Stepwise mutation of a minibinder against a bacterial decarboxylase

The target is bacterial 2-oxo-4-hydroxy-4-carboxy-5-ureidoimidazoline decarboxylase.

Target sequence: MQTMTAPMIAPLRLEDVNALSERAFVELLGEVFEHSPWVASRAFAARPFADISALHTAMVHEMQRANQAEKLALLCAHPELAGKAAQRGELTSASTQEQSRAGLNALNPQEMQRITDLNTAYRARHGFPFIVCVGQHTKDSIFSVFAQRVANAPAQEQVEALSQVTAIALLRLNKLISH

Starting binder sequence: SNAALDALIDNDNHDDPDADLPTEDDFDRLVYAVDRLSDDDLLVTNLRLRRKFLNLYDDYKDDPDPSPQALARYQFLNRSIIYVTQLLKERAQQ

Folding the sequences together gives this model.
């Protein structure tokens, strides 16, 4: 049985990222915001970045100043938590590991029914999938926060969902770029 | 058009237990395609492979028993990155 050994290739240093062409920059960072390469494309102009925090801030700024349609497209690009795509193994690799670490890959039938009902209620009320940075949670805290956020006013929930998107983006940046 | 290369690199079906494993022919096709890329396209390809590889490693690094599909995908990406990195180094020396 073979395991995945540590890669021989280190993440890029920030100075190397600052030297990339726009096309290369967007190729590396375009999925930091789920299926929304326009965030990276617009942030490119703010280079050079002094550190990962500055890069993250520049990308978040471009997301926050985007119009409502772009923000909704970004939110809607995310997979449902423990949804049908997760059940069939069709998530992106980043989404798969995030859900597995929270224990969402091994839900019992009652938990699966509950998360299905929460996903349905959330999407019906808010118009986009529930988004949470799962690395900040246990399975039980995810169920609790999900139920609370279903009940939020839609405008409040959009702000909260975009906040979660920014948290996820920082985790993704830290995977791709060395400090 | 590099549609064949894109299909090889973007084939993220490793969580599908019914997915076919990457083959030696798939690697040969990747080699053929990347040898013909411009320097700019080769750099972009290297960054795409790097992104996919590091994400896959992070996803599975703590899994003691990854699926044959995940292992084969990991190995394919690793081989591909090694080849493309060496090709970039050779071109930079010309």
């Amino acid at each position: 049985m073979q395991t995945m050994t540590a890669p021989m290739i280190a993440p890029l240093r920030l100075e190397d990222v600052n030297a990339l062409s726009e096309r290369a920059f967007v190729e590396l960072l375009g999925e930091v915001f789920e299926h929304s390469p326009w965030v990276a494309s617009r942030a490119f102009a703010a280079r050079p970045f002094a550190d990962i925090s500055a890069l993250h801030t520049a990308m978040v700024h471009e997301m926050q100043r985007a119009n409502q349609a772009e923000k909704l497209a970004l939110l809607c690009a995310h997979p449902e938590l423990a949804g049908k795509a997760a059940q069939r193994g069709e998530l992106t690799s980043a989404s798969t590991q995030e859900q597995s670490r929270a224990g969402l890959n091994a839900l019992n039938p009652q938990e699966m029914q509950r998360i299905t009902d929460l996903n349905t209620a959330y999407r019906a009320r808010h118009g986009f999938p529930f988004i949470v940075c799962v690395g900040q949670h246990t399975k039980d805290s995810i169920f609790s926060v999900f139920a609370q956020r279903v009940a939020n006013a839609p405008a409040q929930e959009q702000v909260e969902a975009l906040s979660q998107v920014t948290a996820i983006a920082l985790l993704r940046l830290n995977k791709l770029i060395s400090h | 058009s590099n549609a064949a290369l894109d299909a090889l690199i973007d084939n993220d079906n490793h969580d599908d237990p019914d997915a076919d494993l990457p083959t030696e022919d798939d690697f040969d096709r990747l080699v053929y395609a990347v040898d013909r890329l411009s320097d700019d396209d080769l750099l972009v390809t290297n960054l795409r492979l790097r992104r996919k590889f590091l994400n896959l490693y992070d996803d599975y690094k703590d899994d003691p028993d990854p699926s044959p599909q995940a292992l084969a995908r990991y190995q394919f990406l690793n081989r591909s990155i090694i080849y493309v990195t060496q090709l970039l180094k050779e071109r930079a020396q010309q």

All structures here are predicted, and the binding outcomes are computed from them rather than measured.

Step 1. True or false: Asp15Ser+Val44Tyr+Asp58Gln is predicted to cost the starting binder some of its binding.

Result: True, predicted binding falls, so the start remains the working design. On binder helix 3, Val44 rests against target Arg23, Ala24 and Glu27, and Asp58 forms salt bridges with target Arg101 and Lys175. Binder Asp15, in a loop, only grazes the target. Crowding by tyrosine or loss of the charge pairs could be responsible, but the variant has no reliable modelled pose.

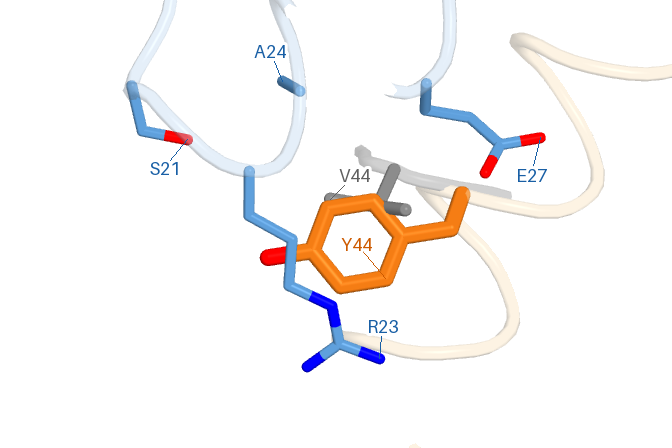
Val44Tyr near target Arg23, Ala24 and Glu27, with the old side chain gray, the new one orange and target residues blue. Here and below, any dashes link polar atoms that lie close in one sampled model; the text counts only contacts that most of the models share.

Step 2. Would the Leu47Phe+Asp59Gln+Asp65Phe variant be expected to outcompete the working design?

Result: No, it is predicted to lose by a wide margin. Binder Leu47 fits against a nonpolar patch of target Leu12, Leu20 and Ala24, while binder Asp59 meets target Ser93 and Gln97, and binder Asp65 meets target Met1. A rigid ring may fit that patch poorly, though any of the three mutations could be at fault.

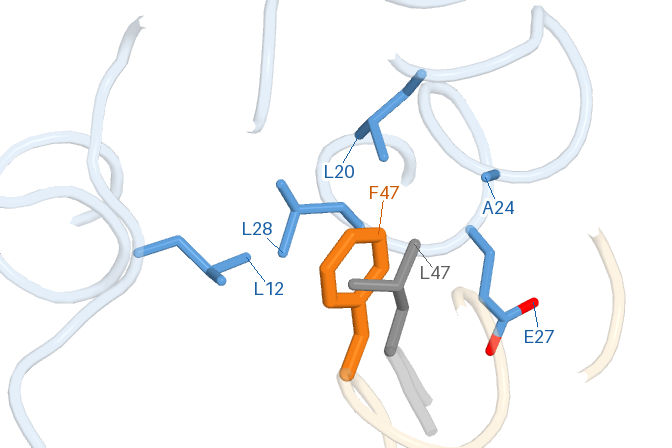
Leu47Phe beside target Leu12, Leu20, Ala24, Glu27 and Leu28.

Step 3. Would Asp41Glu leave the modelled binder holding the target any differently?

Result: Yes, it is predicted to bind more weakly. Binder Asp41, on helix 3, forms a salt bridge with target Arg23. Glutamate keeps the charge but reaches one carbon farther, and the variant cannot be placed with confidence. The inference is that negative charge alone does not make a side chain suit this position.

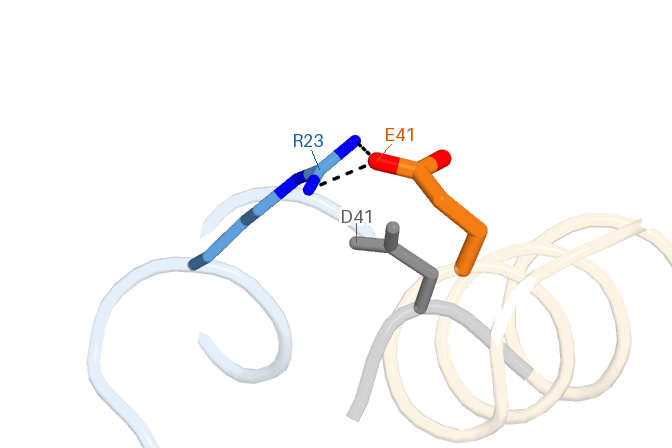
Asp41Glu next to target Arg23.

Step 4. What happens to predicted affinity when Pro64Asp is introduced?

Result: Predicted affinity holds steady, and the mutation is not kept. Binder Pro64 sits in a loop that brushes target Met1 and Thr3. Aspartate skims these and target Gln2, while neighbouring binder Asp65 loses its packing with target Met1. This edge of the interface probably contributes little.

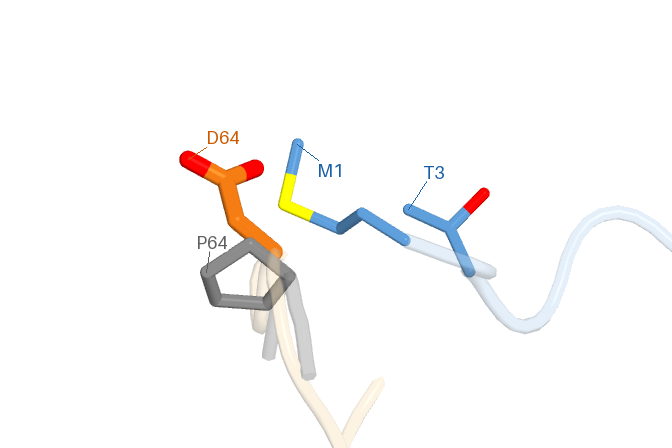
Pro64Asp near target Met1 and Thr3.

Step 5. True or false: Asp41His would cost the binder some of its computed binding.

Result: True, and the computed loss is large. Histidine replaces the carboxylate that pairs with target Arg23 with a bulkier, mostly neutral ring, and no dependable complex emerges. It fares worse than glutamate, perhaps because both charge and shape change at a site this design is sensitive to.

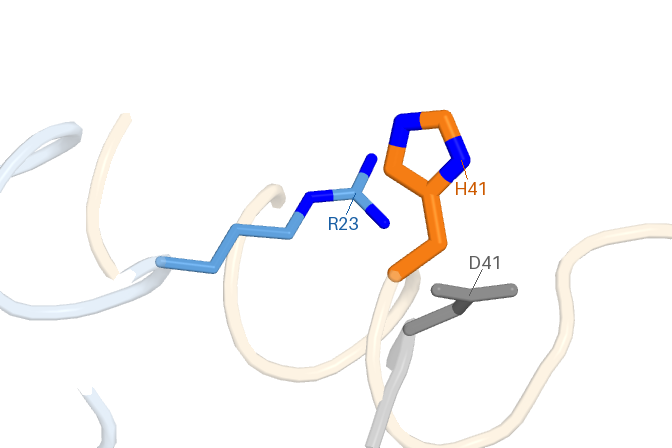
Asp41His next to target Arg23.

Step 6. Would Val44Ala+Asp59Tyr+Pro66Ser be predicted to outcompete the working design?

Result: No, it is expected to lose heavily. Alanine offers less surface than binder Val44 to target Arg23, Ala24 and Glu27, and tyrosine puts a large ring where binder Asp59 meets target Ser93 and Gln97. Binder loop residue Pro66 hardly reaches the target. Lost packing and crowding are both plausible, and this step cannot separate them.

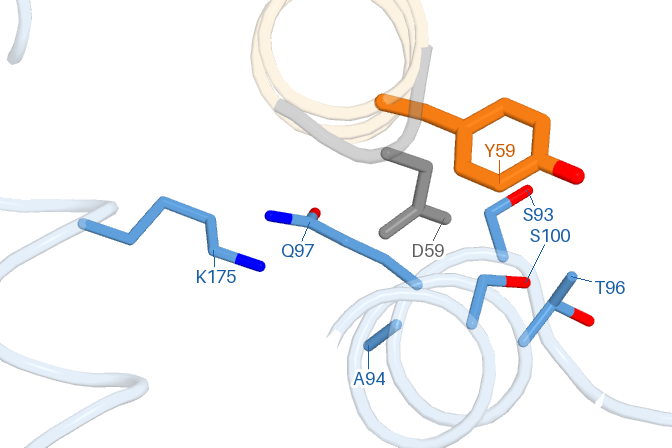
Asp59Tyr among target Ser93, Thr96 and Gln97.

Step 7. Would Tyr57Phe make any difference to how the binder is predicted to bind?

Result: No, predicted binding is essentially the same, and the working design keeps tyrosine. Either ring on binder helix 3 lies along target Thr5, Ala6 and Pro7, suggesting that the hydroxyl is dispensable. Binder Asp59 gains a backbone hydrogen bond to target Arg101, and binder Pro66 settles against target Met4, without evident benefit.

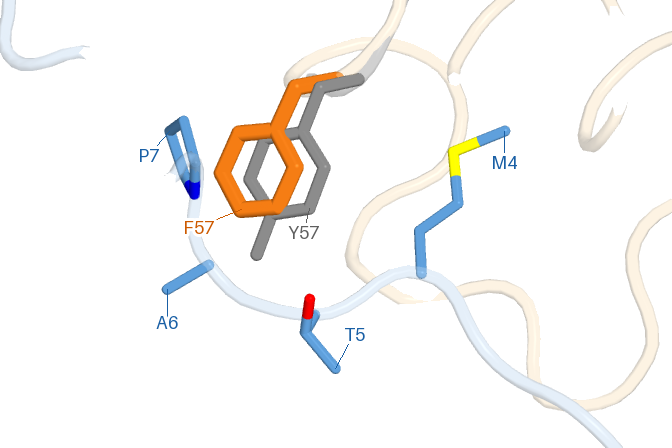
Tyr57Phe alongside target Met4, Thr5, Ala6 and Pro7.

Step 8. What happens to modelled affinity with Arg51Tyr+Asp58Thr+Gln75Asn?

Result: Modelled affinity falls sharply. Binder Arg51 holds target Glu27 through a salt bridge and a hydrogen bond to its backbone, and also leans on target Leu176. Neither Tyr51 nor Thr58 can form the binder's original salt bridges, which may explain the fall. Binder Gln75, on helix 4, has only a glancing contact with target Gln2.

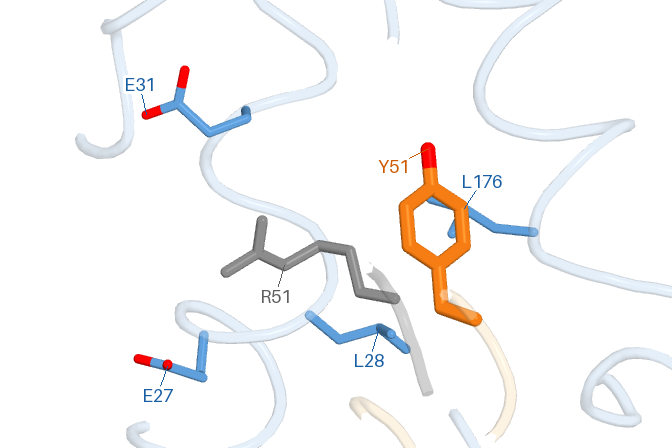
Arg51Tyr near target Glu27, Leu28, Glu31 and Leu176.

Step 9. True or false: Arg50Val+Arg51Tyr+Asp65Leu is expected to cost the binder some binding.

Result: True, much of the predicted binding is lost. Binder Arg50 normally donates a hydrogen bond to the backbone of target Ala10 and lies against target Leu12, while binder Asp65 touches target Met1. Arg51Tyr is shared with the previous step, casting suspicion on the lost pairing with target Glu27, although neither variant isolates it.

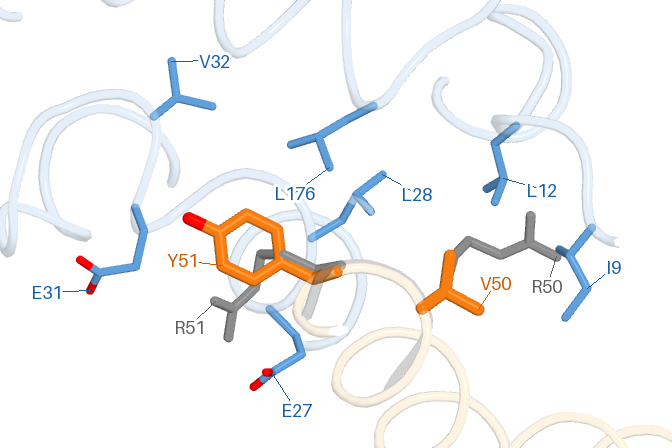
Arg51Tyr and Arg50Val laid onto the working design's pose, near target Ile9, Leu12, Glu27 and Leu176.

Step 10. Would Arg48Ala+Phe53Asn+Asp65Ala outcompete the working design in the predictions?

Result: No, it is predicted to lose. Binder Arg48 also forms a salt bridge with target Glu27, binder Phe53 covers target Pro7, and binder Asp65 touches target Met1. Removing a positive charge or making a nonpolar contact polar could each hurt, but with no trustworthy pose the cause stays open.

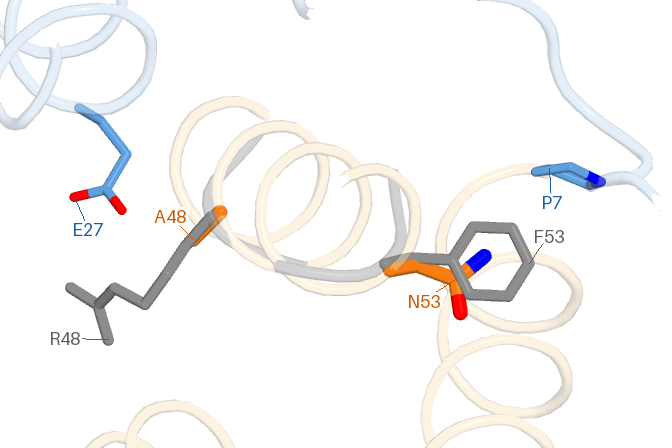
Arg48Ala and Phe53Asn with target Glu27 and Pro7.

Step 11. Would Arg50Val alone leave the modelled binder binding any differently?

Result: No, predicted binding is about the same, and arginine stays. Valine gives up the hydrogen bond to target Ala10 and only brushes target Ile9 and Leu12. New packing of binder Arg51 against target Leu28 and binder Leu54 against target Leu176 may compensate. This mutation by itself does not account for step 9.

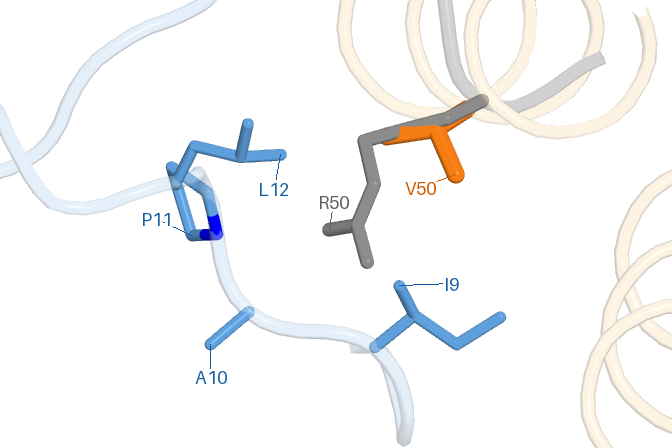
Arg50Val beside target Ile9, Ala10, Pro11 and Leu12.

Step 12. What happens to computed affinity when Val44Met is introduced?

Result: Computed affinity stays level, and valine is retained. The longer, flexible methionine meets the same target residues, Arg23, Ala24 and Glu27. Binder Asp40 gains a salt bridge with target Arg23, while binder Leu47 loses contact with target Leu12 and Leu20, so the changes may cancel.

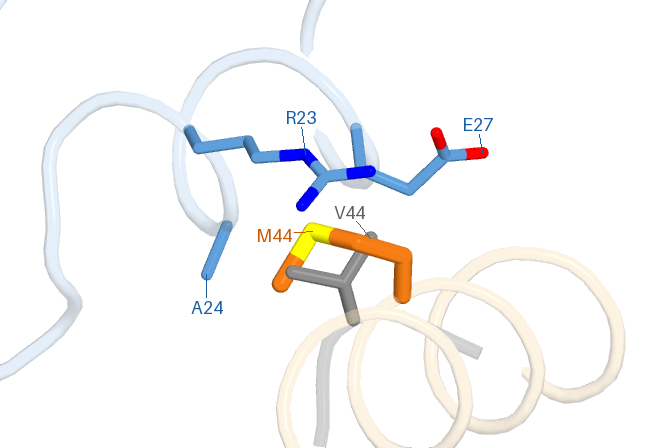
Val44Met against target Arg23, Ala24 and Glu27.

Step 13. True or false: Ile81Tyr would cost the binder some of its predicted binding.

Result: False, predicted binding improves greatly, and this variant becomes the working design. Position 81, on binder helix 4, contacts target Ile9 before and after. Binder Leu54 now joins it there, so the broad tyrosine ring may help enclose this nonpolar side chain. Farther away, binder Asp40 gains a hydrogen bond to target Ser21 and a salt bridge with target Arg23.

Some contacts are given up. Binder Arg51 loses its hydrogen bond to the target Glu27 backbone and its contact with target Leu176, and binder Asp58 no longer lies against target Lys175. The benefit may therefore reflect a resettling of the whole interface.

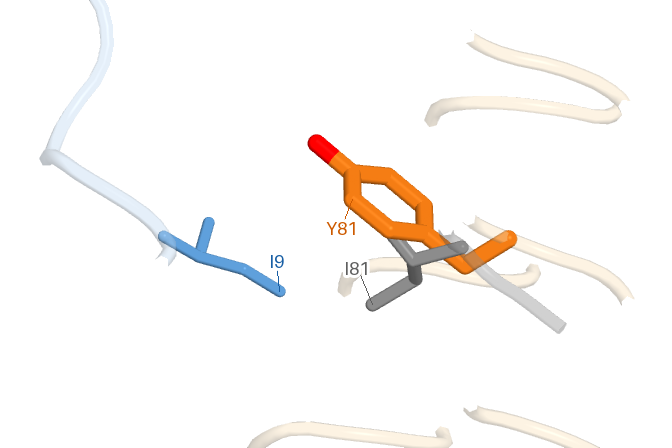
Ile81Tyr beside target Ile9.

Step 14. Would Asp41Leu+Leu43Arg+Asp65Asn be expected to outcompete the new working design?

Result: Plausibly not; they look evenly matched in the predictions, and the mutations are dropped. Binder Leu41 lies against target Arg23 in place of the salt bridge, binder position 43 shifts from target Ala24 to Leu20, and binder Asn65 makes no lasting contact. The Asp41 charge thus appears dispensable in this combination, possibly because binder Asp40 now also pairs with target Arg23, or because binder Arg43 compensates.

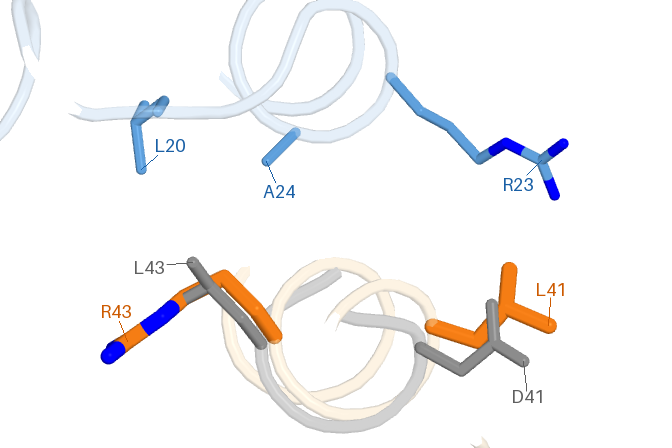
Leu43Arg and Asp41Leu near target Leu20, Arg23 and Ala24.

Step 15. Would Asp40Glu change how strongly the binder is predicted to hold the target?

Result: No, the prediction is essentially unchanged, and aspartate stays. Glutamate at this helix 3 position keeps the hydrogen bond to target Ser21 but loses the salt bridge with target Arg23. With binder Asp41 still present, one acidic partner for that arginine may be enough.

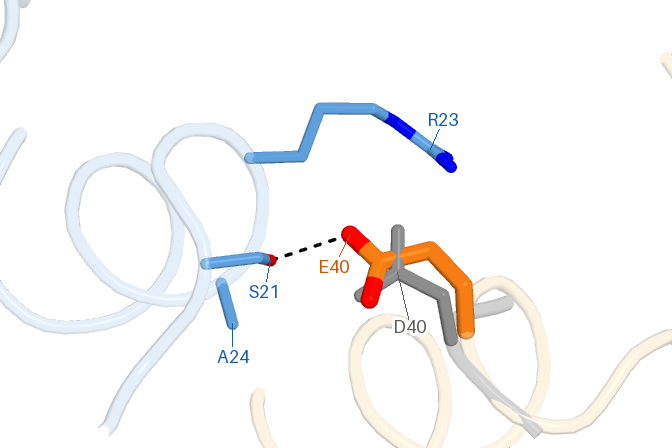
Asp40Glu near target Ser21, Arg23 and Ala24.

Step 16. What happens to predicted affinity with Tyr57Ile+Asp58Thr+Tyr74Thr?

Result: Predicted affinity drops steeply. Binder Tyr57 spans the target from Met4 to Pro7, and binder Tyr74, on helix 4, touches target Met4 and hydrogen-bonds to the backbone of target Thr5. Smaller, branched side chains probably cover this extended segment poorly. Binder Asp58, now resting against target Gln97, changes too, so no single mutation can be blamed.

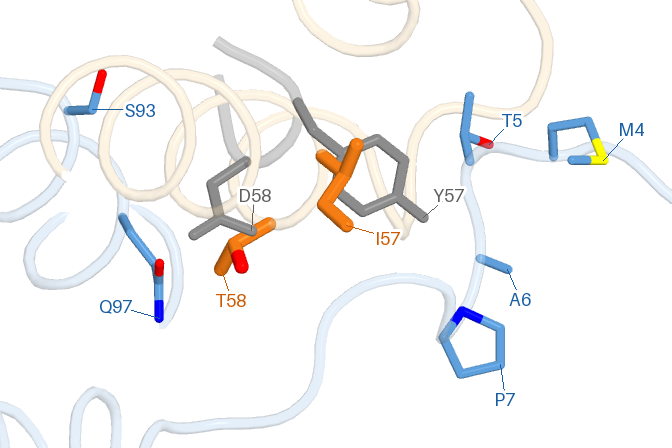
Tyr57Ile and Asp58Thr with target Met4 through Pro7, Ser93 and Gln97.

Step 17. True or false: Arg50Ala would cost the binder some of its modelled binding.

Result: True, the modelled loss is large. In the working design, Arg50 lies across target Ile9 and Leu12 and bonds to the backbone of target Ala10. Valine is tolerated without that bond in step 11, so alanine may simply be too small. However, valine is tested without binder Tyr81, and arginine may matter more in its presence.

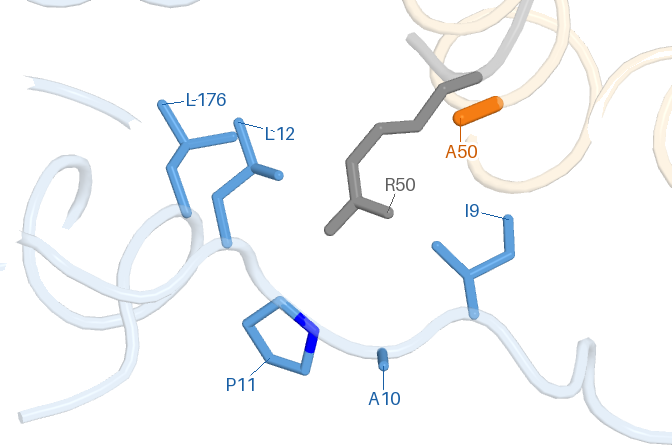
Arg50Ala beside target Ile9, Ala10, Pro11 and Leu12.

Step 18. Would Phe53Val+Asp58His+Asp59Lys be predicted to outcompete the working design?

Result: Yes, it is predicted to bind better, and all three mutations are carried forward. Binder Val53 keeps phenylalanine's contacts with target Pro7 and Ile9. Where binder Asp58 simply rests against target Gln97, histidine adds a hydrogen bond to it and reaches target Ser93. Binder Lys59 trades aspartate's hydrogen bond with target Ser93 for one to the backbone of target Gly89.

Elsewhere, binder Asn55 rearranges its hydrogen bond with target Ser93 to use that residue's backbone, and binder Leu47 loses touch with target Leu20. A better polar fit may explain the gain, but the credit belongs to the three mutations together.

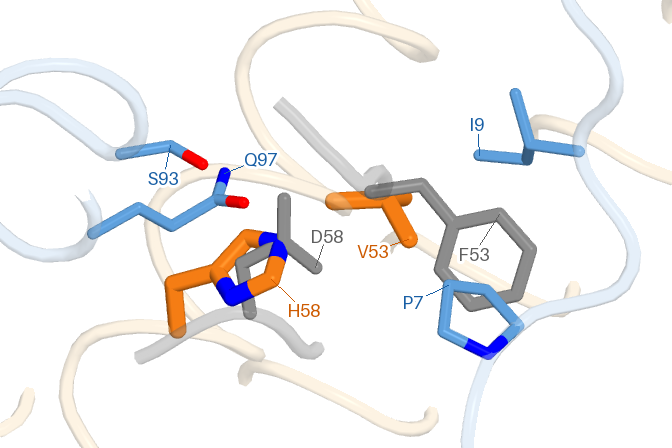
Asp58His and Phe53Val with target Pro7, Ile9, Ser93 and Gln97.

The best design overall carries Phe53Val+Asp58His+Asp59Lys+Ile81Tyr and is predicted to bind far better than the start, with a confidently modelled interface.

Final binder sequence: SNAALDALIDNDNHDDPDADLPTEDDFDRLVYAVDRLSDDDLLVTNLRLRRKVLNLYHKYKDDPDPSPQALARYQFLNRSYIYVTQLLKERAQQ

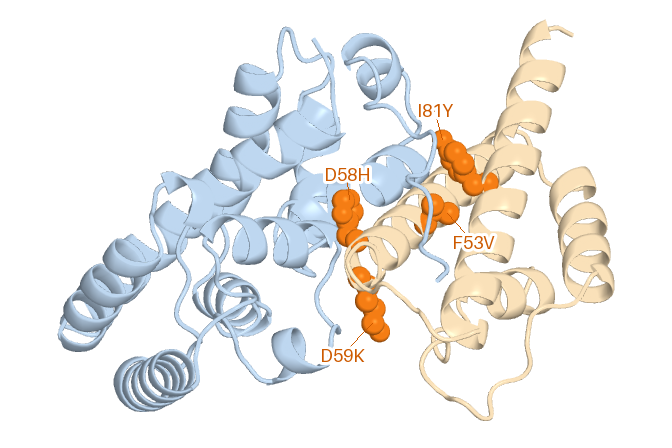
The final complex, with the target pale blue, the binder pale orange and the side chains that differ from the start as orange spheres.

What does this target want from a binder?

The predictions favor aromatic and nonpolar cover along the target's extended segment from Met4 to Leu12. The clearest gain comes from tyrosine at binder position 81, which meets target Ile9 together with binder Val53 and Leu54. They also support an aromatic ring at binder position 57, with or without a hydroxyl, and keeping binder Tyr74 and Arg50, which combine packing with hydrogen bonds to the target backbone.

Against the target helix bearing Arg23, Ala24 and Glu27, the favored pattern is aliphatic side chains at binder positions 44 and 47, flanked by complementary charges. Binder Asp40 and Asp41 face target Arg23, though one may suffice, and binder Arg48 and Arg51 face target Glu27. Near target Gly89, Ser93 and Gln97, the predictions favor the hydrogen-bonding binder residues His58 and Lys59, tested only alongside Val53.

The single mutations predicted to hurt are Arg50Ala and, in the starting design, Asp41Glu and Asp41His. Combined mutations argue less directly against rings at binder positions 44 and 47, tyrosine at 51, and shrinking 57 and 74 together. Changes to the binder loop at positions 64 to 66 show no predicted benefit.